Mutating a nanobody against a HEPN domain protein

Our target is a HEPN domain-containing protein from Aquificota.

Target sequence: MSKGFLKTAEQLYELGKKSRGEKSEFAFRSAISRAYYGVLWYIRDFYKLRESEDLHKIVLKQIDKKHGLLVKKLFLELKYARVDADYKKKNLKDIKLIDKNTAGYYIKLANALIKYIERGL

Starting nanobody, numbered sequentially along the chain: QVQLQESGGGLVQAGGSLRLSCAASGSSFSIAIMGWYRQAPGKEREFVATISVNGRTDYADSVKGRFTISRDNAKNTVYLQMNSLKPEDTAVYYCAVLAFSSSDDDELEIYWGQGTQVTVSS

The two are predicted to dock like this:
């Protein structure tokens, strides 16, 4: 499940690079969203956490309990990037298009987070 | 590899202000988190402030309301504006950068500056 989301994130990233305008931006936004959910579901499975509608909070609590400050900050960065990608409209006061570099960064961040979780960092 | 250049430290009277800067340079790196830590003589290095690539900030309780962290992503530079300085703020301030050191690498590394002395006299 989590590997599927990360693979989808990478495919959406490639689609974004091949697209223009709004199609490219939506593909990059979707890539970030899938990368976050890939990490979220990975951590749930790694720690065998309960499924619930508050999974985001349960995972964050587990990270806070089992990992250091930097891993927690990186997870929150990815979580907030997902929120911006899913919900923040273009016409907000701090409009910034989500481009290739931003999406690529968060895909790399997602992969790094998984490695840190596996290593107990 | 990421190289860090800090500036802006010095001697200042209590109640005064200083602005620290730290510029990151090198080839093929992407910065995740930039921040400042400090170490007073005989004490452990302690967290001061961090800022993420999207501008989210975190501060130690002891500096909230007095210090402001900011970053210029185009210049890979982080700033720490320090106002209402107290003798207790005297320390060596270290720039810290968490970054990917290669565009093809998914390993994050922490890089430290050499430190800049801040001395607050009463």
């Amino acid at each position: 499940m989590s590997k599927g989301f990360l693979k989808t994130a990478e495919q959406l990233y490639e689609l974004g690079k091949k697209s223009r305008g709004e199609k490219s931006e939506f593909a990059f936004r979707s890539a970030i969203s899938r990368a976050y959910y890939g990490v979220l579901w990975y951590i749930r499975d790694f720690y065998k956490l309960r499924e619930s509608e508050d999974l985001h909070k349960i995972v964050l609590k587990q990270i806070d309990k089992k990992h250091g400050l930097l891993v927690k900050k990186l997870f929150l960065e990815l979580k907030y990037a997902r929120v911006d990608a899913d919900y923040k409209k273009k016409n907000l006061k701090d409009i910034k298009l989500i481009d290739k570099n931003t999406a690529g960064y968060y895909i790399k961040l997602a992969n790094a987070l998984i490695k840190y979780i596996e290593r107990g960092l | 590899q990421v190289q860090l250049q800090e500036s802006g430290g010095g001697l200042v009277q209590a109640g005064g202000s200083l602005r620290l800067s730290c510029a990151a340079s090198g080839s093929s790196f992407s910065i995740a988190i930039m921040g400042w830590y400090r170490q007073a003589p005989g004490k452990e290095r302690e967290f001061v402030a961090t800022i993420s690539v999207n501008g989210r900030t975190d501060y130690a309780d002891s500096v909230k309301g007095r210090f402001t962290i900011s970053r210029d992503n185009a210049k890979n530079t982080v700033y720490l504006q320090m106002n209402s300085l107290k003798p207790e703020d005297t320390a060596v301030y270290y720039c810290a950068v968490l970054a990917f050191s290669s565009s093809d690498d998914d390993e994050l590394e922490i890089y430290w500056g050499q430190g800049t002395q801040v001395t607050v006299s009463s």

All the structures and binding effects here are computed, not measured, and they may be mistaken.

1. We begin in the binder's CDR3 with I110Y. What it produces, where the target is concerned, is essentially unaltered predicted binding. Ile110 rests against the target's Leu70, whereas the larger tyrosine only grazes it. Nearby, the binder's Leu98 trades the target's Leu74 for Leu70, and the binder's Val53 picks up the target's Glu77. The gains and losses may simply cancel, and we keep the starting design.

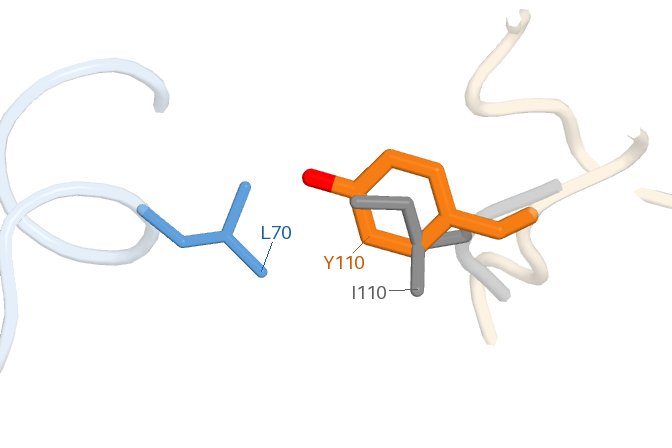
I110Y beside the target's Leu70, with the old side chain in gray, the new one in orange and target residues in blue. The close-ups each come from a single predicted structure, whose polar contacts are dashed; the discussion ignores those that don't recur across predictions.

2. Next comes I33L+R56M, in CDR1 and CDR2, and for the target the pair is predicted to be strongly unfavorable. Originally, Ile33 lies against the target's Lys73 and Leu74, and Arg56 against its Tyr80. The variant cannot be placed on the target reliably, so we have no new contacts to inspect. Leucine moves a branch point and methionine removes a positive charge. Either could be costly, but we cannot separate them, and we take neither.

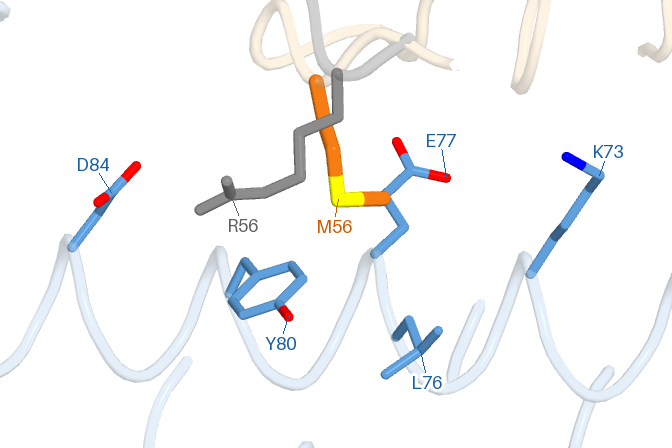
R56M, with the target's Lys73, Leu76, Glu77, Tyr80 and Asp84.

3. Binding after D58S, in CDR2, is predicted to be reduced. The binder's Asp58 forms a salt bridge with the target's Lys73, and with serine there the model is unsure how the proteins meet. Serine is both uncharged and shorter, so a plausible reading is that it leaves this lysine without a partner in reach, at a cost this design cannot absorb. Asp58 stays.

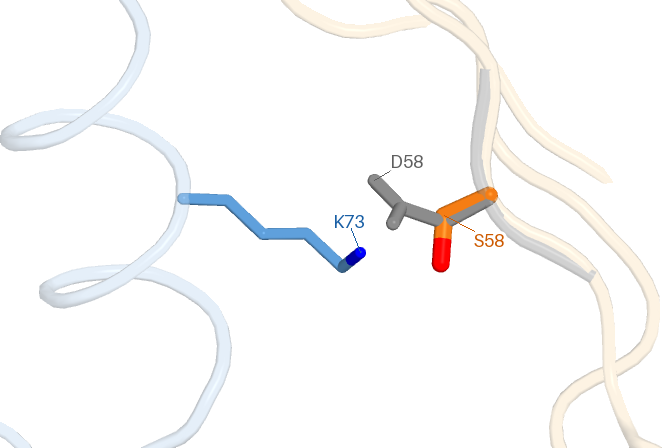
D58S and the target's Lys73, with the variant laid onto the earlier design's pose.

4. R56Y is unfavorable for predicted binding. We have seen the binder's Arg56 lean on the target's Tyr80, and two tyrosine rings could in principle stack, but no dependable arrangement emerges. Arginine offers a flexible chain and a positive charge near the target's acidic Glu77. Both methionine and tyrosine give up that charge, which may be part of their trouble. We hold on to Arg56.

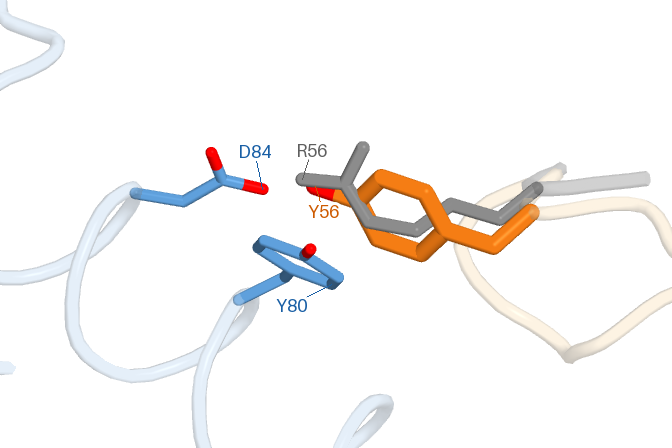
R56Y, with the target's Tyr80 and Asp84.

5. Staying in CDR2, what S52P produces is much weaker predicted binding. The binder's Ser52 sits against the target's Glu77, while the proline variant has no trustworthy placement. Proline restricts the backbone and removes its amide hydrogen, so I would suspect a distorted loop more than the missing hydroxyl. The starting sequence remains the best design so far.

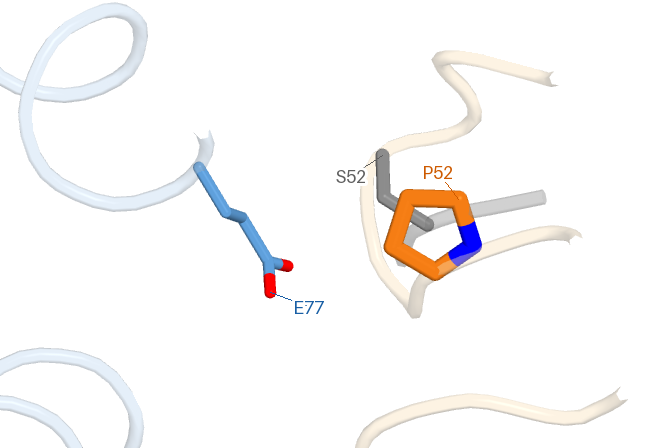
S52P beside the target's Glu77.

6. Back in CDR3 we have L108M, and the predicted effect on the target interaction is unfavorable. The binder's Leu108 nestles among the target's Leu74, Ala112 and Tyr116, and its backbone hydrogen-bonds to that tyrosine. With methionine, the binding geometry becomes uncertain. Both side chains are hydrophobic, so the chemistry gives no clear explanation, and the penalty may be particular to this background. We keep the leucine.

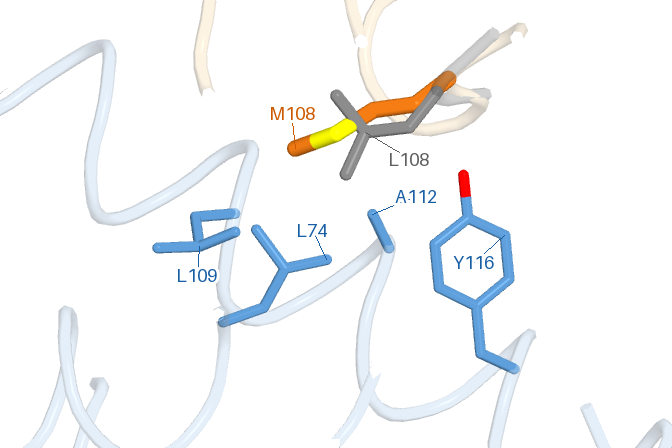
L108M, with the target's Leu74, Leu109, Ala112 and Tyr116.

7. Binding after A32V+L108Q is sharply reduced in the prediction. Ala32, in CDR1, touches the target's Tyr105, and Leu108 occupies the largely nonpolar patch we just visited. The model finds no convincing complex for the variant. Putting glutamine's polar amide in that patch seems a likely liability, but the branched valine could also fit poorly, and we cannot divide the blame. Both are dropped.

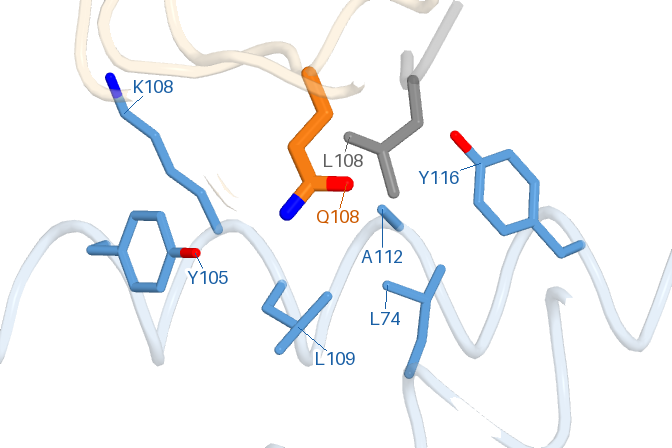
L108Q, with the target's Leu74, Tyr105, Lys108, Leu109, Ala112 and Tyr116.

8. V53L, in CDR2, is favorable for predicted binding. Valine and leucine both lie against the target's Tyr105, so the partner stays the same. Leucine reaches one carbon farther and may cover the aromatic ring better. Elsewhere, the binder's Leu98 gains a contact with the target's Leu70, although it did that with I110Y too, without a net benefit. The V53L variant becomes the best design so far.

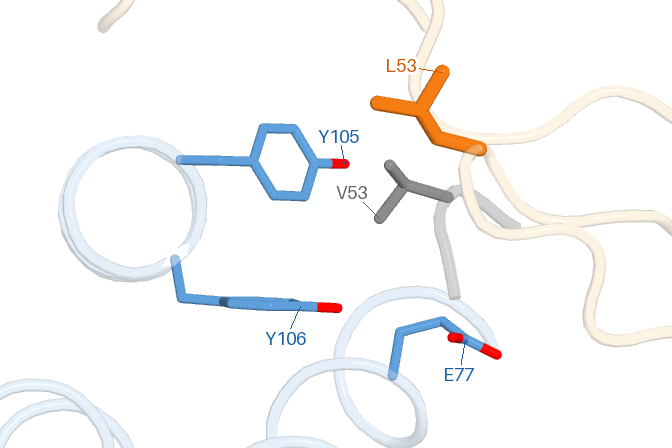
V53L, with the target's Glu77, Tyr105 and Tyr106.

9. On that background, what A32D produces is tighter predicted binding. Here the binder's Ala32 hardly reaches the target's Leu74 and Tyr105. Aspartate sits against both and hydrogen-bonds to the tyrosine, which probably repays the cost of bringing a charge into the interface. Valine, tried earlier, has no group to make such a bond.

The surroundings adjust as well. The binder's Thr50, Leu98 and Ile110 gain contacts with the target's Lys73, Val71 and Leu70, respectively, while the binder's Phe100 comes away from Tyr105. We carry A32D forward with V53L.

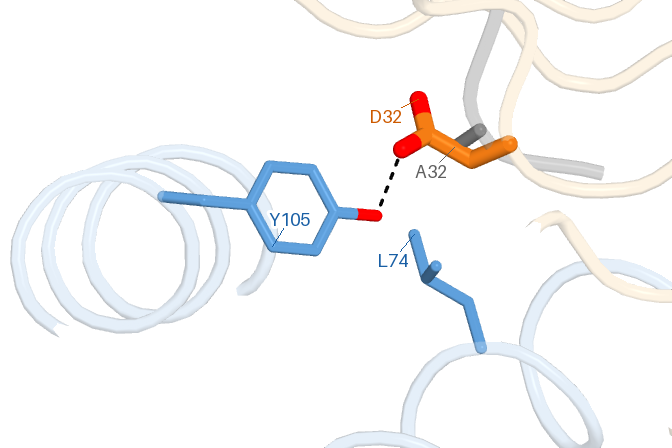
A32D, with the target's Leu74 and Tyr105.

10. Now take S30R+F100I, in CDR1 and CDR3. For the target, this pair is predicted to be favorable. The binder's Ser30 has no consistent contact, but arginine stretches along the target's Tyr105 and Lys108 and hydrogen-bonds to the backbone of Tyr105. At binder position 100, isoleucine keeps phenylalanine's contacts with the target's Lys108 and Ala112.

Further along CDR3, the backbones of Ser101 and Ser103 gain hydrogen bonds to the target's Lys108, and Asp106 meets the target's Asn111. The binder's Leu108, meanwhile, loses touch with the target's Leu74 and Leu113. Arginine's reach may help, or the smaller isoleucine may let the loop settle, but neither mutation is tested alone. Both join the best design so far.

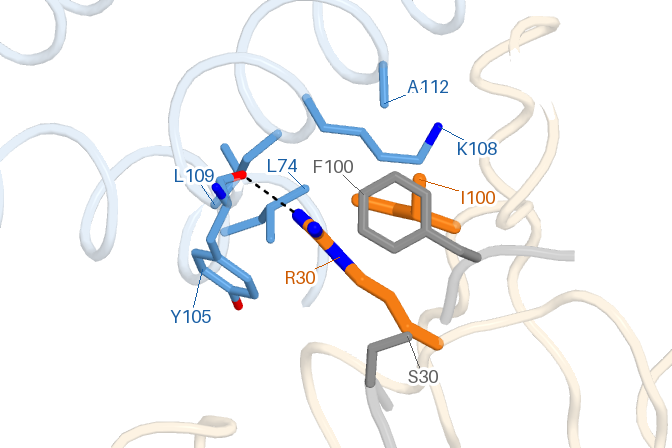
S30R+F100I, with the target's Leu74, Tyr105, Lys108, Leu109 and Ala112.

11. Binding after R30H+D105Q is predicted to be about unchanged. The binder's His30 still touches the target's Tyr105, but lacks arginine's hydrogen bond and its contact with Lys108. In CDR3, Asp105 and Gln105 both bond to the target's Lys115 through their backbone, which any similar side chain could allow.

The binder's Glu107 loses its salt bridge to the target's Arg119. In exchange, the binder's Ile100 reaches the target's Leu74 and Leu109, and the binder's Leu108 regains Leu74. Added hydrophobic contact may offset the polar losses. We stay with Arg30 and Asp105.

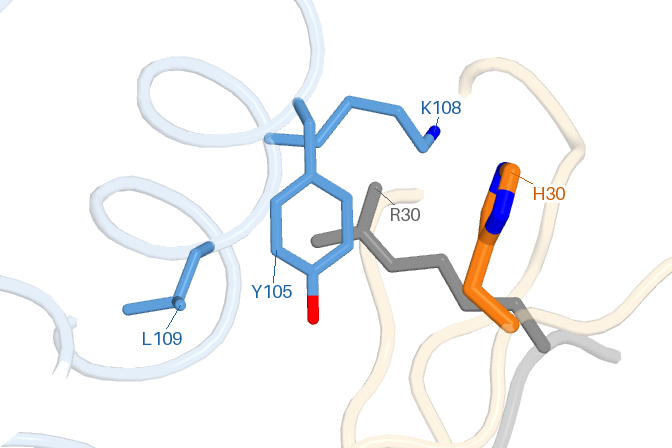
R30H, with the target's Tyr105, Lys108 and Leu109.

12. L108R is strongly unfavorable for predicted binding. In the best design so far, the binder's Leu108 rests on the target's Ala112 and Tyr116, with a backbone hydrogen bond to Arg119. The arginine variant cannot be positioned with any certainty. It would bring a positive charge into a nonpolar patch near the target's Lys115 and Arg119, so both burial and repulsion could count against it. We discard it.

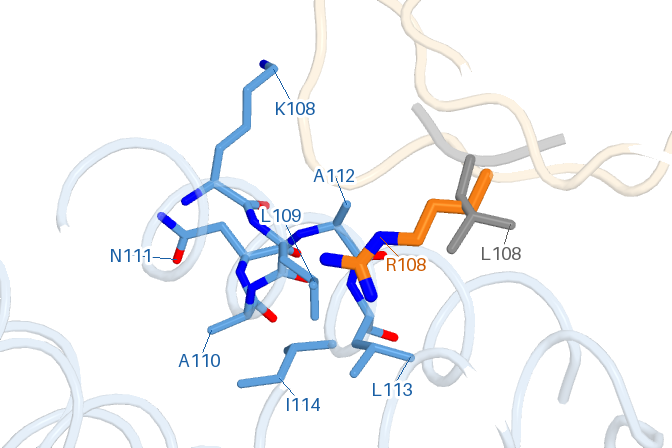
L108R, laid onto the earlier design's pose, with the target's stretch from Lys108 to Ile114, including Ala112 and Leu113.

13. What L108W produces at the same position is much weaker predicted binding. Leucine's contacts with the target's Ala112 and Tyr116 give way to a complex too uncertain to interpret. Tryptophan is hydrophobic, so nonpolar character alone appears insufficient. Its broad, rigid ring system is probably too large for this spot. Leucine stays again.

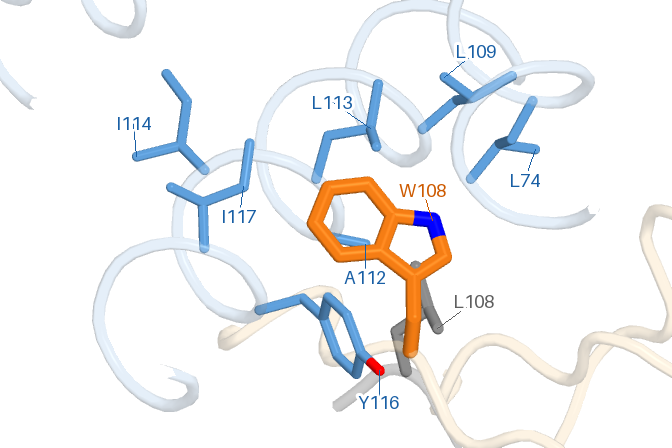
L108W, laid onto the earlier design's pose, with target residues including Leu74, Ala112, Leu113 and Tyr116.

14. Consider S52G+L108M, which has essentially no predicted effect on binding to the target. By now the binder's Ser52 both touches and hydrogen-bonds to the target's Glu77. Glycine gives that up and only brushes Lys73, and the binder's Asn54 loses its hydrogen bond to the target's Tyr106. Met108 keeps the backbone bond to Arg119 and, though it leaves Ala112, spreads across the target's Val71, Leu74, Leu113 and Tyr116.

A gain in CDR3 could be balancing a loss in CDR2, or both effects could be small. Methionine is predicted to hurt the starting design, so its fit seems to depend on context. Neither mutation is adopted.

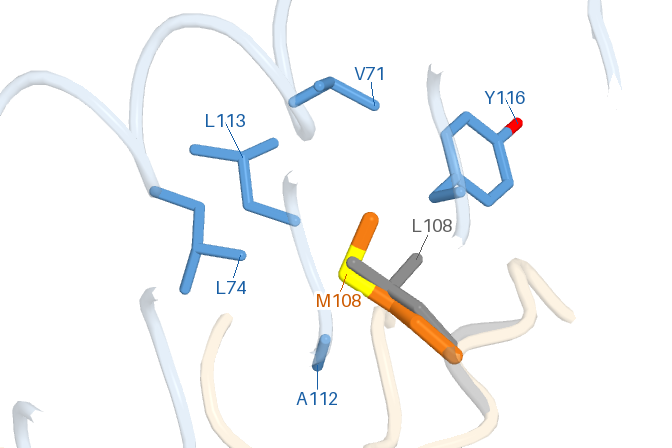
L108M, with the target's Val71, Leu74, Ala112, Leu113 and Tyr116.

15. Binding after D58Q is predicted to stay about the same. The binder's Asp58 has its salt bridge to the target's Lys73, whereas glutamine only skims Leu69 and Lys73. Elsewhere, the binder's Ile100 gains contact with the target's Leu74. So the salt bridge looks dispensable here, despite the penalty for serine earlier. Perhaps the more developed interface tolerates the loss, or glutamine is the better substitute; the contacts do not tell us which. We retain Asp58.

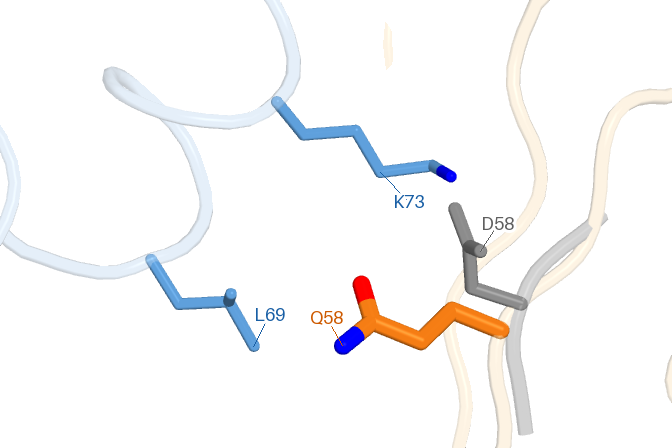
D58Q, with the target's Leu69 and Lys73.

That leaves the design from variant 10 as the best overall. It carries S30R+A32D+V53L+F100I, has a confidently modelled interface, and is predicted to bind far better than the starting nanobody.

Final sequence: QVQLQESGGGLVQAGGSLRLSCAASGSSFRIDIMGWYRQAPGKEREFVATISLNGRTDYADSVKGRFTISRDNAKNTVYLQMNSLKPEDTAVYYCAVLAISSSDDDELEIYWGQGTQVTVSS

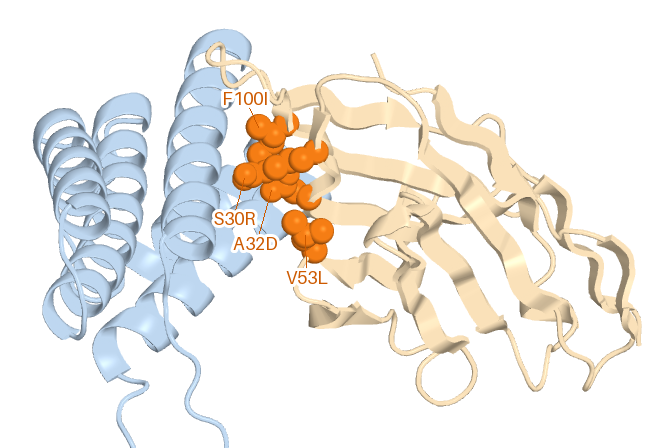
The whole final complex, with the target in pale blue, the binder in pale orange and the side chains that differ from the start as orange spheres.

So what does this helical surface want from a binder? Around the target's Tyr105, the predictions favor leucine at binder position 53 and a hydrogen-bonding aspartate at 32. Arg30 joins them, favored in combination with Ile100, which lies against the target's Lys108 and Ala112.

Across the target's Leu70, Val71, Leu74, Ala112 and Tyr116, they favor medium-sized aliphatic side chains, supplied by the binder's Ile33, Leu98, Leu108 and Ile110. Position 108 looks especially demanding: leucine suits it, and methionine is tolerated only in a later design alongside S52G.

Polar partners complete the modelled interface. The binder's Ser52 and Arg56 engage the target's Glu77, and its Asp58 meets Lys73. In CDR3, Asp106 pairs with the target's Lys108, Glu107 and Glu109 pair with Arg119, and the backbone bonds to Lys108, Lys115 and Arg119. Some of these links appear individually expendable.

The predictions argue against arginine, tryptophan and possibly glutamine at binder position 108, proline at 52, tyrosine at 56 and, at least in the starting design, serine at 58. What they favor is a close, moderately sized hydrophobic fit, bordered by hydrogen bonds and complementary charges.